Engineer: The target is a MarR family winged helix-turn-helix transcriptional regulator from Rhodobacterales.

Target sequence: MTEPSALPNMPGHLIRLMQQHATAVFHEAMRREGQEITPVQFAAMVVLAERPGLDQAGLARAIAHDRATIGGVVRRLVEKGAISRVPDLDDRRAFRLELTLEGSDWLAQLQPLVARVQDSILDGLEPGERATLMALMRKLVVRKG

Starting minibinder: SPEETQEILRRFYDILSDLLEYIEKNSNGSDIDKILIEMAKSIRNAVEKYLRRGGGVSLLALAVVARQILRIRRAFANQ

Computed backbone of the complex, before any changes:
Amino acid sequence: MTEPSALPNMPGHLIRLMQQHATAVFHEAMRREGQEITPVQFAAMVVLAERPGLDQAGLARAIAHDRATIGGVVRRLVEKGAISRVPDLDDRRAFRLELTLEGSDWLAQLQPLVARVQDSILDGLEPGERATLMALMRKLVVRKG
Amino acid sequence: SPEETQEILRRFYDILSDLLEYIEKNSNGSDIDKILIEMAKSIRNAVEKYLRRGGGVSLLALAVVARQILRIRRAFANQ
């Protein structure tokens, strides 16, 4: 639609507003629980729990973020003691990323909180509407062969 | 349970202590051996902190420690 106020109806604008909403719900929930973590930091921990030993480039690809952003995420998580750079024993100038004991235990505490955040992001939608929205978003994000 | 995971942590502490002793006795002083000793000490230090805290840990945390112990053991055996 090219009518006046077309910005509110543009899909790109609506997607940006949805991202802001999701981020706000996440931050409020973590703040309420006294947790200092961002959504991207949480995603990084989840990926490393599933695939320990990724390098920084591998982590960036796995969570679909640019390398500059992931560099900051890694640095922050190392500072918090949640992940560590483990030497690559075959190439001692290279490092691999792994959760620490502390990070693994922290992730286990965070997971139920984040699960509640996911439910809250879609508050206001009926169950059928939630299922449809999720299906359509997955369809757009994952290209069909 | 917290009691079960706490007991497993105690076992990991002992395993790491035995592994460190074994590596130190059998090391030829190589850079790789020094790296393995540092890794083992770091992991044992973290385990000790959680043993002092009490209350156990998550199963994920136990899996991470177990993986690191196996990695160190395997790497030293390849020396």

Analyst: All structures and binding outcomes discussed here are computed predictions, not measurements.

Engineer: The first round is I32E+V57M+R67I in the binder. I32 rests on target R92, V57 grazes target D105, and R67 lies against target P52. How does this affect recognition?

Analyst: Predicted recognition suffers badly, and the variant has no reliable placement on the target. Disturbing the R92 and P52 contacts may contribute, but no single swap can be blamed. The start remains the running best.

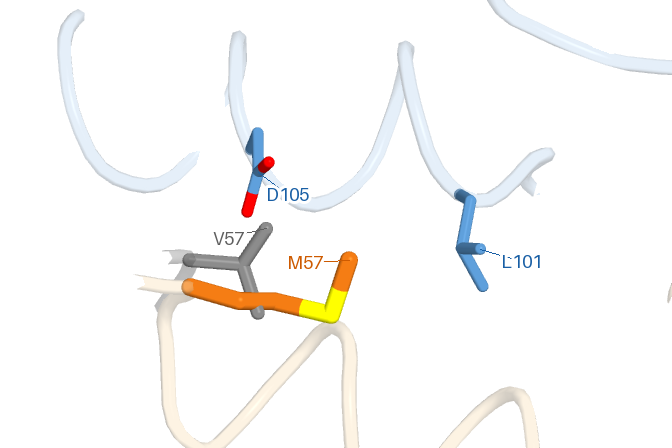
V57M near target L101 and D105, with the old side chain gray, the new one orange and target residues blue. Throughout, dashed lines are the polar contacts of just the one model drawn; only those that persist from model to model count as bonds in the text.

Engineer: Binder V47 brushes target L101, while V57 grazes target D105 and the S58 backbone hydrogen-bonds to it. After V47P+V57I+S58F, does binding go down?

Analyst: Yes, predicted binding falls steeply, with no dependable pose, so the swaps are dropped. Proline may disrupt the binder's second helix, and phenylalanine may crowd the loop that follows.

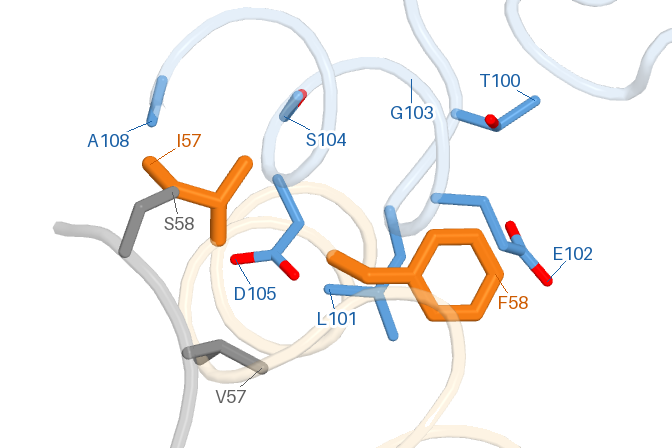
S58F and V57I, overlaid on the earlier pose, beside target L101, S104, D105 and A108.

Engineer: Consider L60A+A61L in the binder's third helix. L60 nestles against target A49, S104 and L107, and A61 just reaches target L101, S104 and D105. Does the pair raise, lower or preserve binding?

Analyst: It lowers predicted binding sharply and is discarded. No trustworthy pose emerges. Perhaps leucine is too large for position 61, while alanine at 60 gives up nonpolar contact.

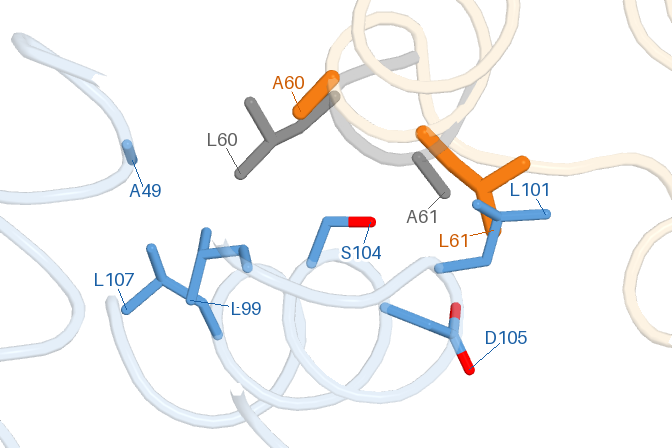
L60A and A61L among target A49, L101, S104, D105 and L107.

Engineer: I15 and L20, in the binder's first helix, have no lasting contact with the target. Is binding better after I15Q+L20I, or not?

Analyst: Better, by prediction, and this becomes the running best. Neither new residue engages the target. Elsewhere, binder S58 adds packing and a side-chain hydrogen bond with target D105, A61 settles against target S104, and L60 leaves target A49. The effect is presumably indirect, perhaps through how the binder's helices fit together.

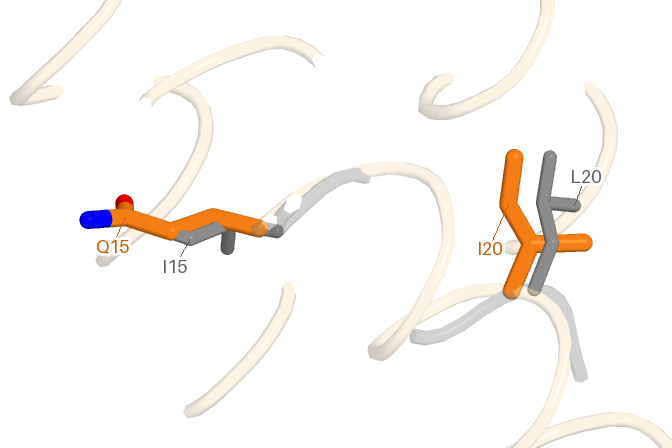
I15Q and L20I, with no target residue near enough to draw.

Engineer: Binder S58 now holds target D105, L60 touches target S104 and L107, and R71 forms a salt bridge with target E98. Assume S58A+L60F+R71V is introduced. Is binding predicted to drop?

Analyst: No, it is predicted to stay about level, so the running best stands. A58 keeps only the backbone bond to D105, and V71 loses the salt bridge. F60 lies against target A49, L99 and S104, so its broad ring may offset those losses, or they may matter little.

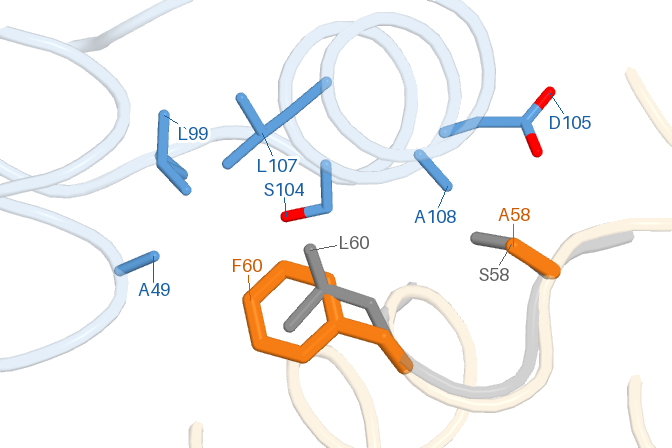
L60F and S58A with target A49, L99, S104, D105 and L107.

Engineer: In the binder's second helix, I35 meets target P87, L36 meets target L89, and A46 meets target L101. What does I35F+L36I+A46G do to recognition?

Analyst: Modelled recognition suffers greatly, and the swaps are set aside. F35 still reaches P87, but I36 loses L89 and G46 scarcely touches L101. Binder S58 loosens its hold on target D105, although L60 regains target A49. Thinner nonpolar packing and a helix-weakening glycine are both plausible causes.

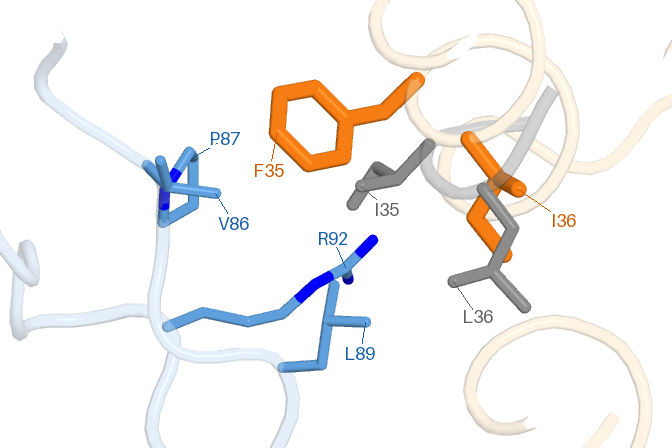
I35F and L36I beside target V86, P87, L89 and R92.

Engineer: Binder I32 leans on target R92, R53 skims target D105, and A61 sits against target S104 and D105. Does binding go down after I32R+R53K+A61G?

Analyst: Yes, it goes down in the prediction, so nothing is kept. R32 hydrogen-bonds to the target's L89 backbone, K53 has no stable contact, and G61 only brushes target L101 and S104. Binder V64 also loses target S104, while L60 gains target A49. Looser packing around S104 may be the cost.

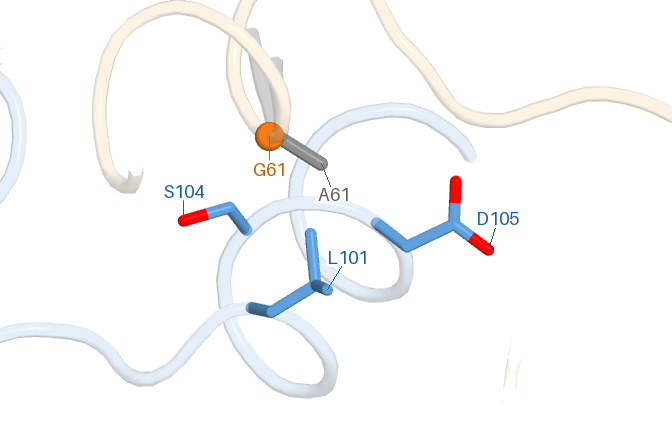
A61G facing target L101, S104 and D105.

Engineer: Consider V57A alone, where the binder's loop valine now presses against target D105. Does it raise, lower or preserve binding?

Analyst: It lowers computed binding, so valine stays. Alanine hardly reaches D105, which suggests that the larger, branched side chain helps seat the loop on the target's helix.

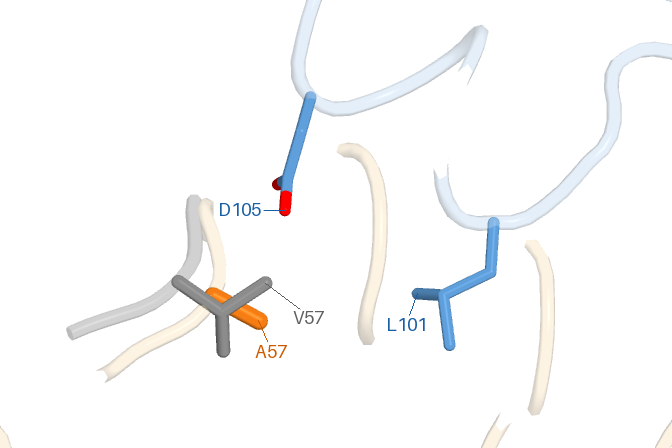
V57A next to target L101 and D105.

Engineer: Binder L60 contacts target S104 and L107, A61 contacts target S104 and D105, and V65 contacts target L101. Is binding better after L60Q+A61I+V65T, or not?

Analyst: It is predicted to be far worse, with no credible pose, and the running best holds. As with leucine earlier, a bulky residue at 61 may push the helices apart. Making two nonpolar contacts polar could add to the damage.

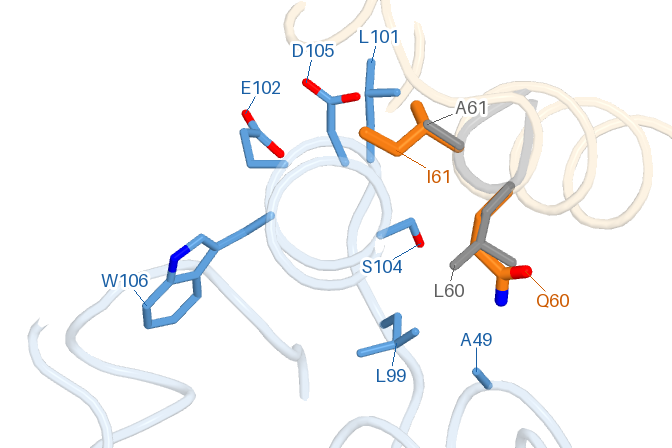
A61I and L60Q, overlaid on the earlier pose, near target A49, L99, L101, S104 and D105.

Engineer: Q68, in the binder's third helix, hydrogen-bonds to the backbone of target L99. Assuming Q68R, is binding predicted to drop?

Analyst: Yes, it is predicted to drop a long way, so glutamine stays. Arginine keeps that bond and adds a salt bridge with target E98, so its own contacts don't explain the fall. Binder V64 does lose target S104, hinting that the longer side chain shifts the helix.

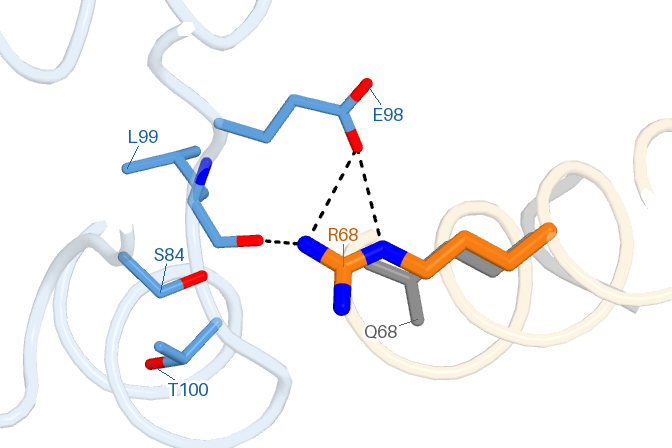
Q68R with target S84, E98, L99 and T100.

Engineer: Binder V64, on the same helix, rests against target S104. How does V64T affect recognition?

Analyst: Predicted recognition improves, and V64T joins the running best. Threonine hydrogen-bonds to S104, and binder A61 gains contact with target L101. Threonine is close to valine in shape, so it probably preserves the fit while giving the serine hydroxyl a polar partner.

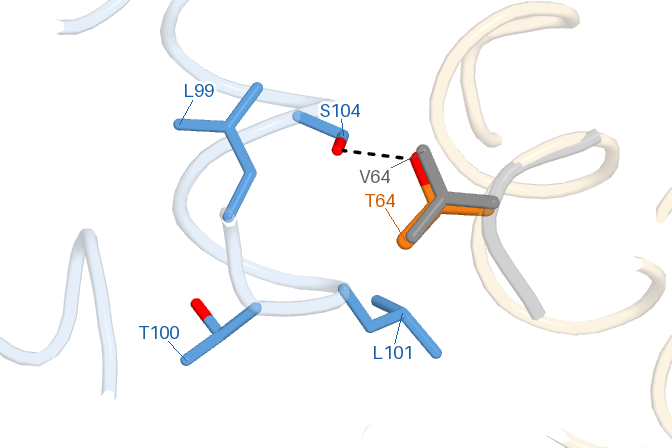
V64T beside target L99, T100, L101 and S104.

Engineer: Binder I32 still lies on target R92. After I32R alone, does binding go down?

Analyst: No, predicted binding stays about level, and the swap isn't kept. R32 rests on target L89 instead. Binder I35 gains packing on target L89 and T64 on target S104, while A61 loses target L101. These exchanges seem to balance.

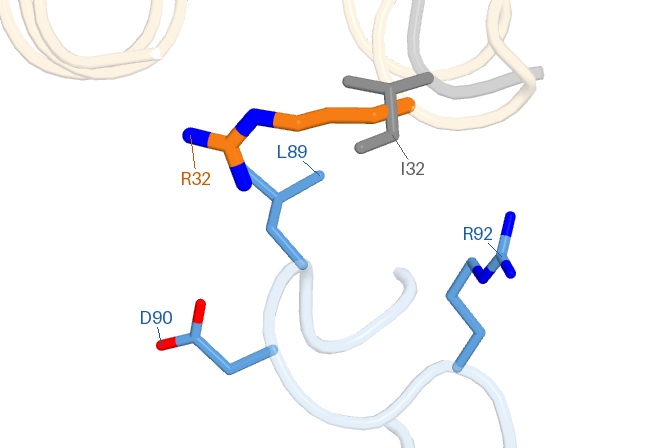
I32R near target L89, D90 and R92.

Engineer: Consider I32R+S42E, which changes that same contact with target R92 along with binder S42, a second-helix residue with no regular target partner. Does it raise, lower or preserve binding?

Analyst: It roughly preserves modelled binding, leaving the running best unchanged. R32 again moves to target L89, and E42 finds no partner, which probably explains why its charge matters little.

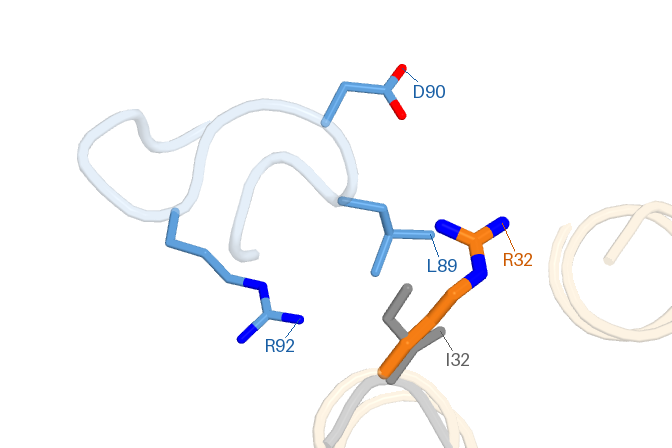
I32R, from the I32R+S42E pair, with target L89, D90 and R92.

Engineer: D31, in the binder's second helix, makes a salt bridge with target R92. Is binding better after D31E, or not?

Analyst: Not better; the prediction is essentially unchanged, and aspartate stays. Glutamate touches R92 without the salt bridge, and binder T64 adds packing against target S104. That bridge appears dispensable.

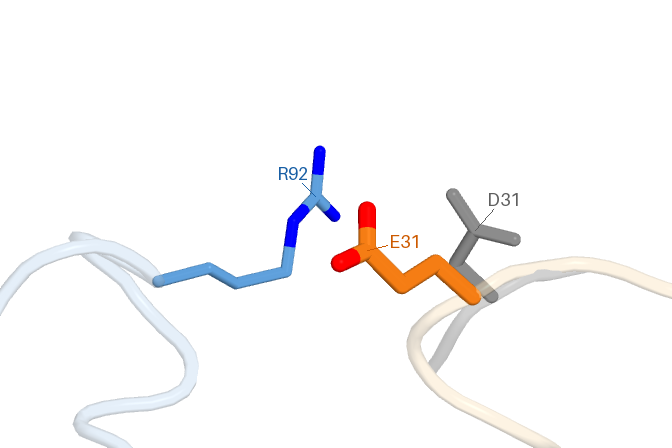
D31E beside target R92.

Engineer: Binder T5, in the first helix, and L70, in the third, make no consistent target contact, while R71 pairs with target E98. Assume T5D+L70S+R71D is introduced. Is binding predicted to drop?

Analyst: No, it is predicted to rise, and all three swaps enter the running best. None of the new residues contacts the target steadily, the R71 salt bridge disappears, and binder V57 loses its packing on target D105. The contacts don't explain the gain, and no swap can be credited alone.

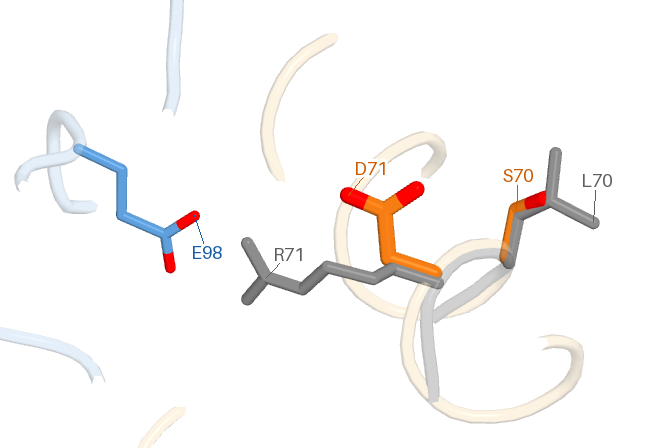
R71D and L70S with target E98.

Engineer: Binder A61 is tucked against target S104 and D105. What does A61G alone do to recognition?

Analyst: Computed recognition looks essentially the same, and alanine is retained. Glycine only skims target L101, S104 and D105. Smallness may matter more here than the methyl group's contacts, so glycine need not have caused the earlier decline with I32R+R53K+A61G.

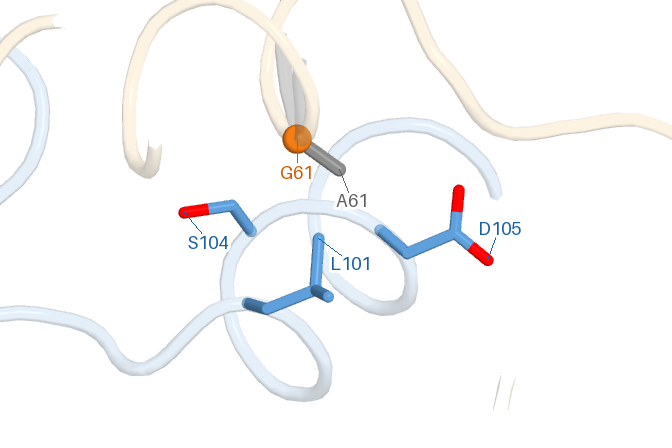
A61G alongside target L101, S104 and D105.

Engineer: Binder L60 sits against target S104 and L107. After L60Q alone, does binding go down?

Analyst: No, it is expected to stay about level, and leucine remains. Glutamine shifts onto target A108, and binder V57 regains target D105. Position 60 seems tolerant, which casts suspicion on A61I or V65T in the earlier triple swap, though that round began from a different running best.

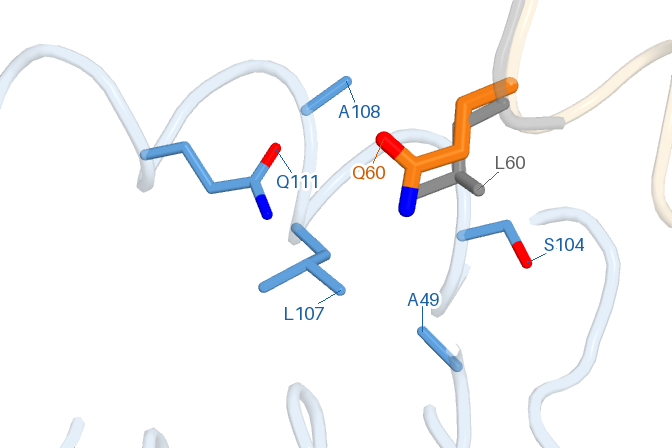
L60Q among target A49, S104, L107, A108 and Q111.

Engineer: Which design is best overall?

Analyst: The one carrying T5D+I15Q+L20I+V64T+L70S+R71D. It is predicted to bind far better than the start, with a confidently modelled interface.

Final sequence: SPEEDQEILRRFYDQLSDLIEYIEKNSNGSDIDKILIEMAKSIRNAVEKYLRRGGGVSLLALATVARQISDIRRAFANQ

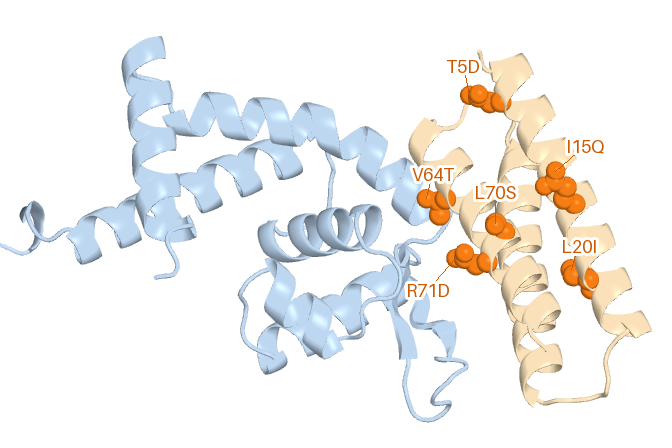
The whole final complex, with the target pale blue, the binder pale orange and side chains that differ from the start as orange spheres.

Engineer: What does this target want from a binder?

Analyst: The predictions favor a close fit against the target helix bearing L101, S104 and D105. Binder A46, Y50 and V65 cover L101 with nonpolar surface, Y50 and S58 hydrogen-bond to D105, and T64 offers S104 a hydroxyl, the only gain traced to a single swap. On the binder, they also favor valine over alanine at 57, a small residue at 61, and glutamine at 68, which bonds to target E98 and the L99 backbone. Further along, nonpolar binder I32, I35 and M39 cover the target stretch from V86 to R92, while binder R67 meets target P52 and E98.

Binder positions 31, 32, 42 and 60 appear to tolerate some change, and the salt bridges from 31 and 71 look unnecessary. The predictions argue against arginine at 68. Less certainly, because those swaps come in groups, they argue against bulk at 58 or 61, proline at 47, and thinning the second helix's packing at 36 and 46.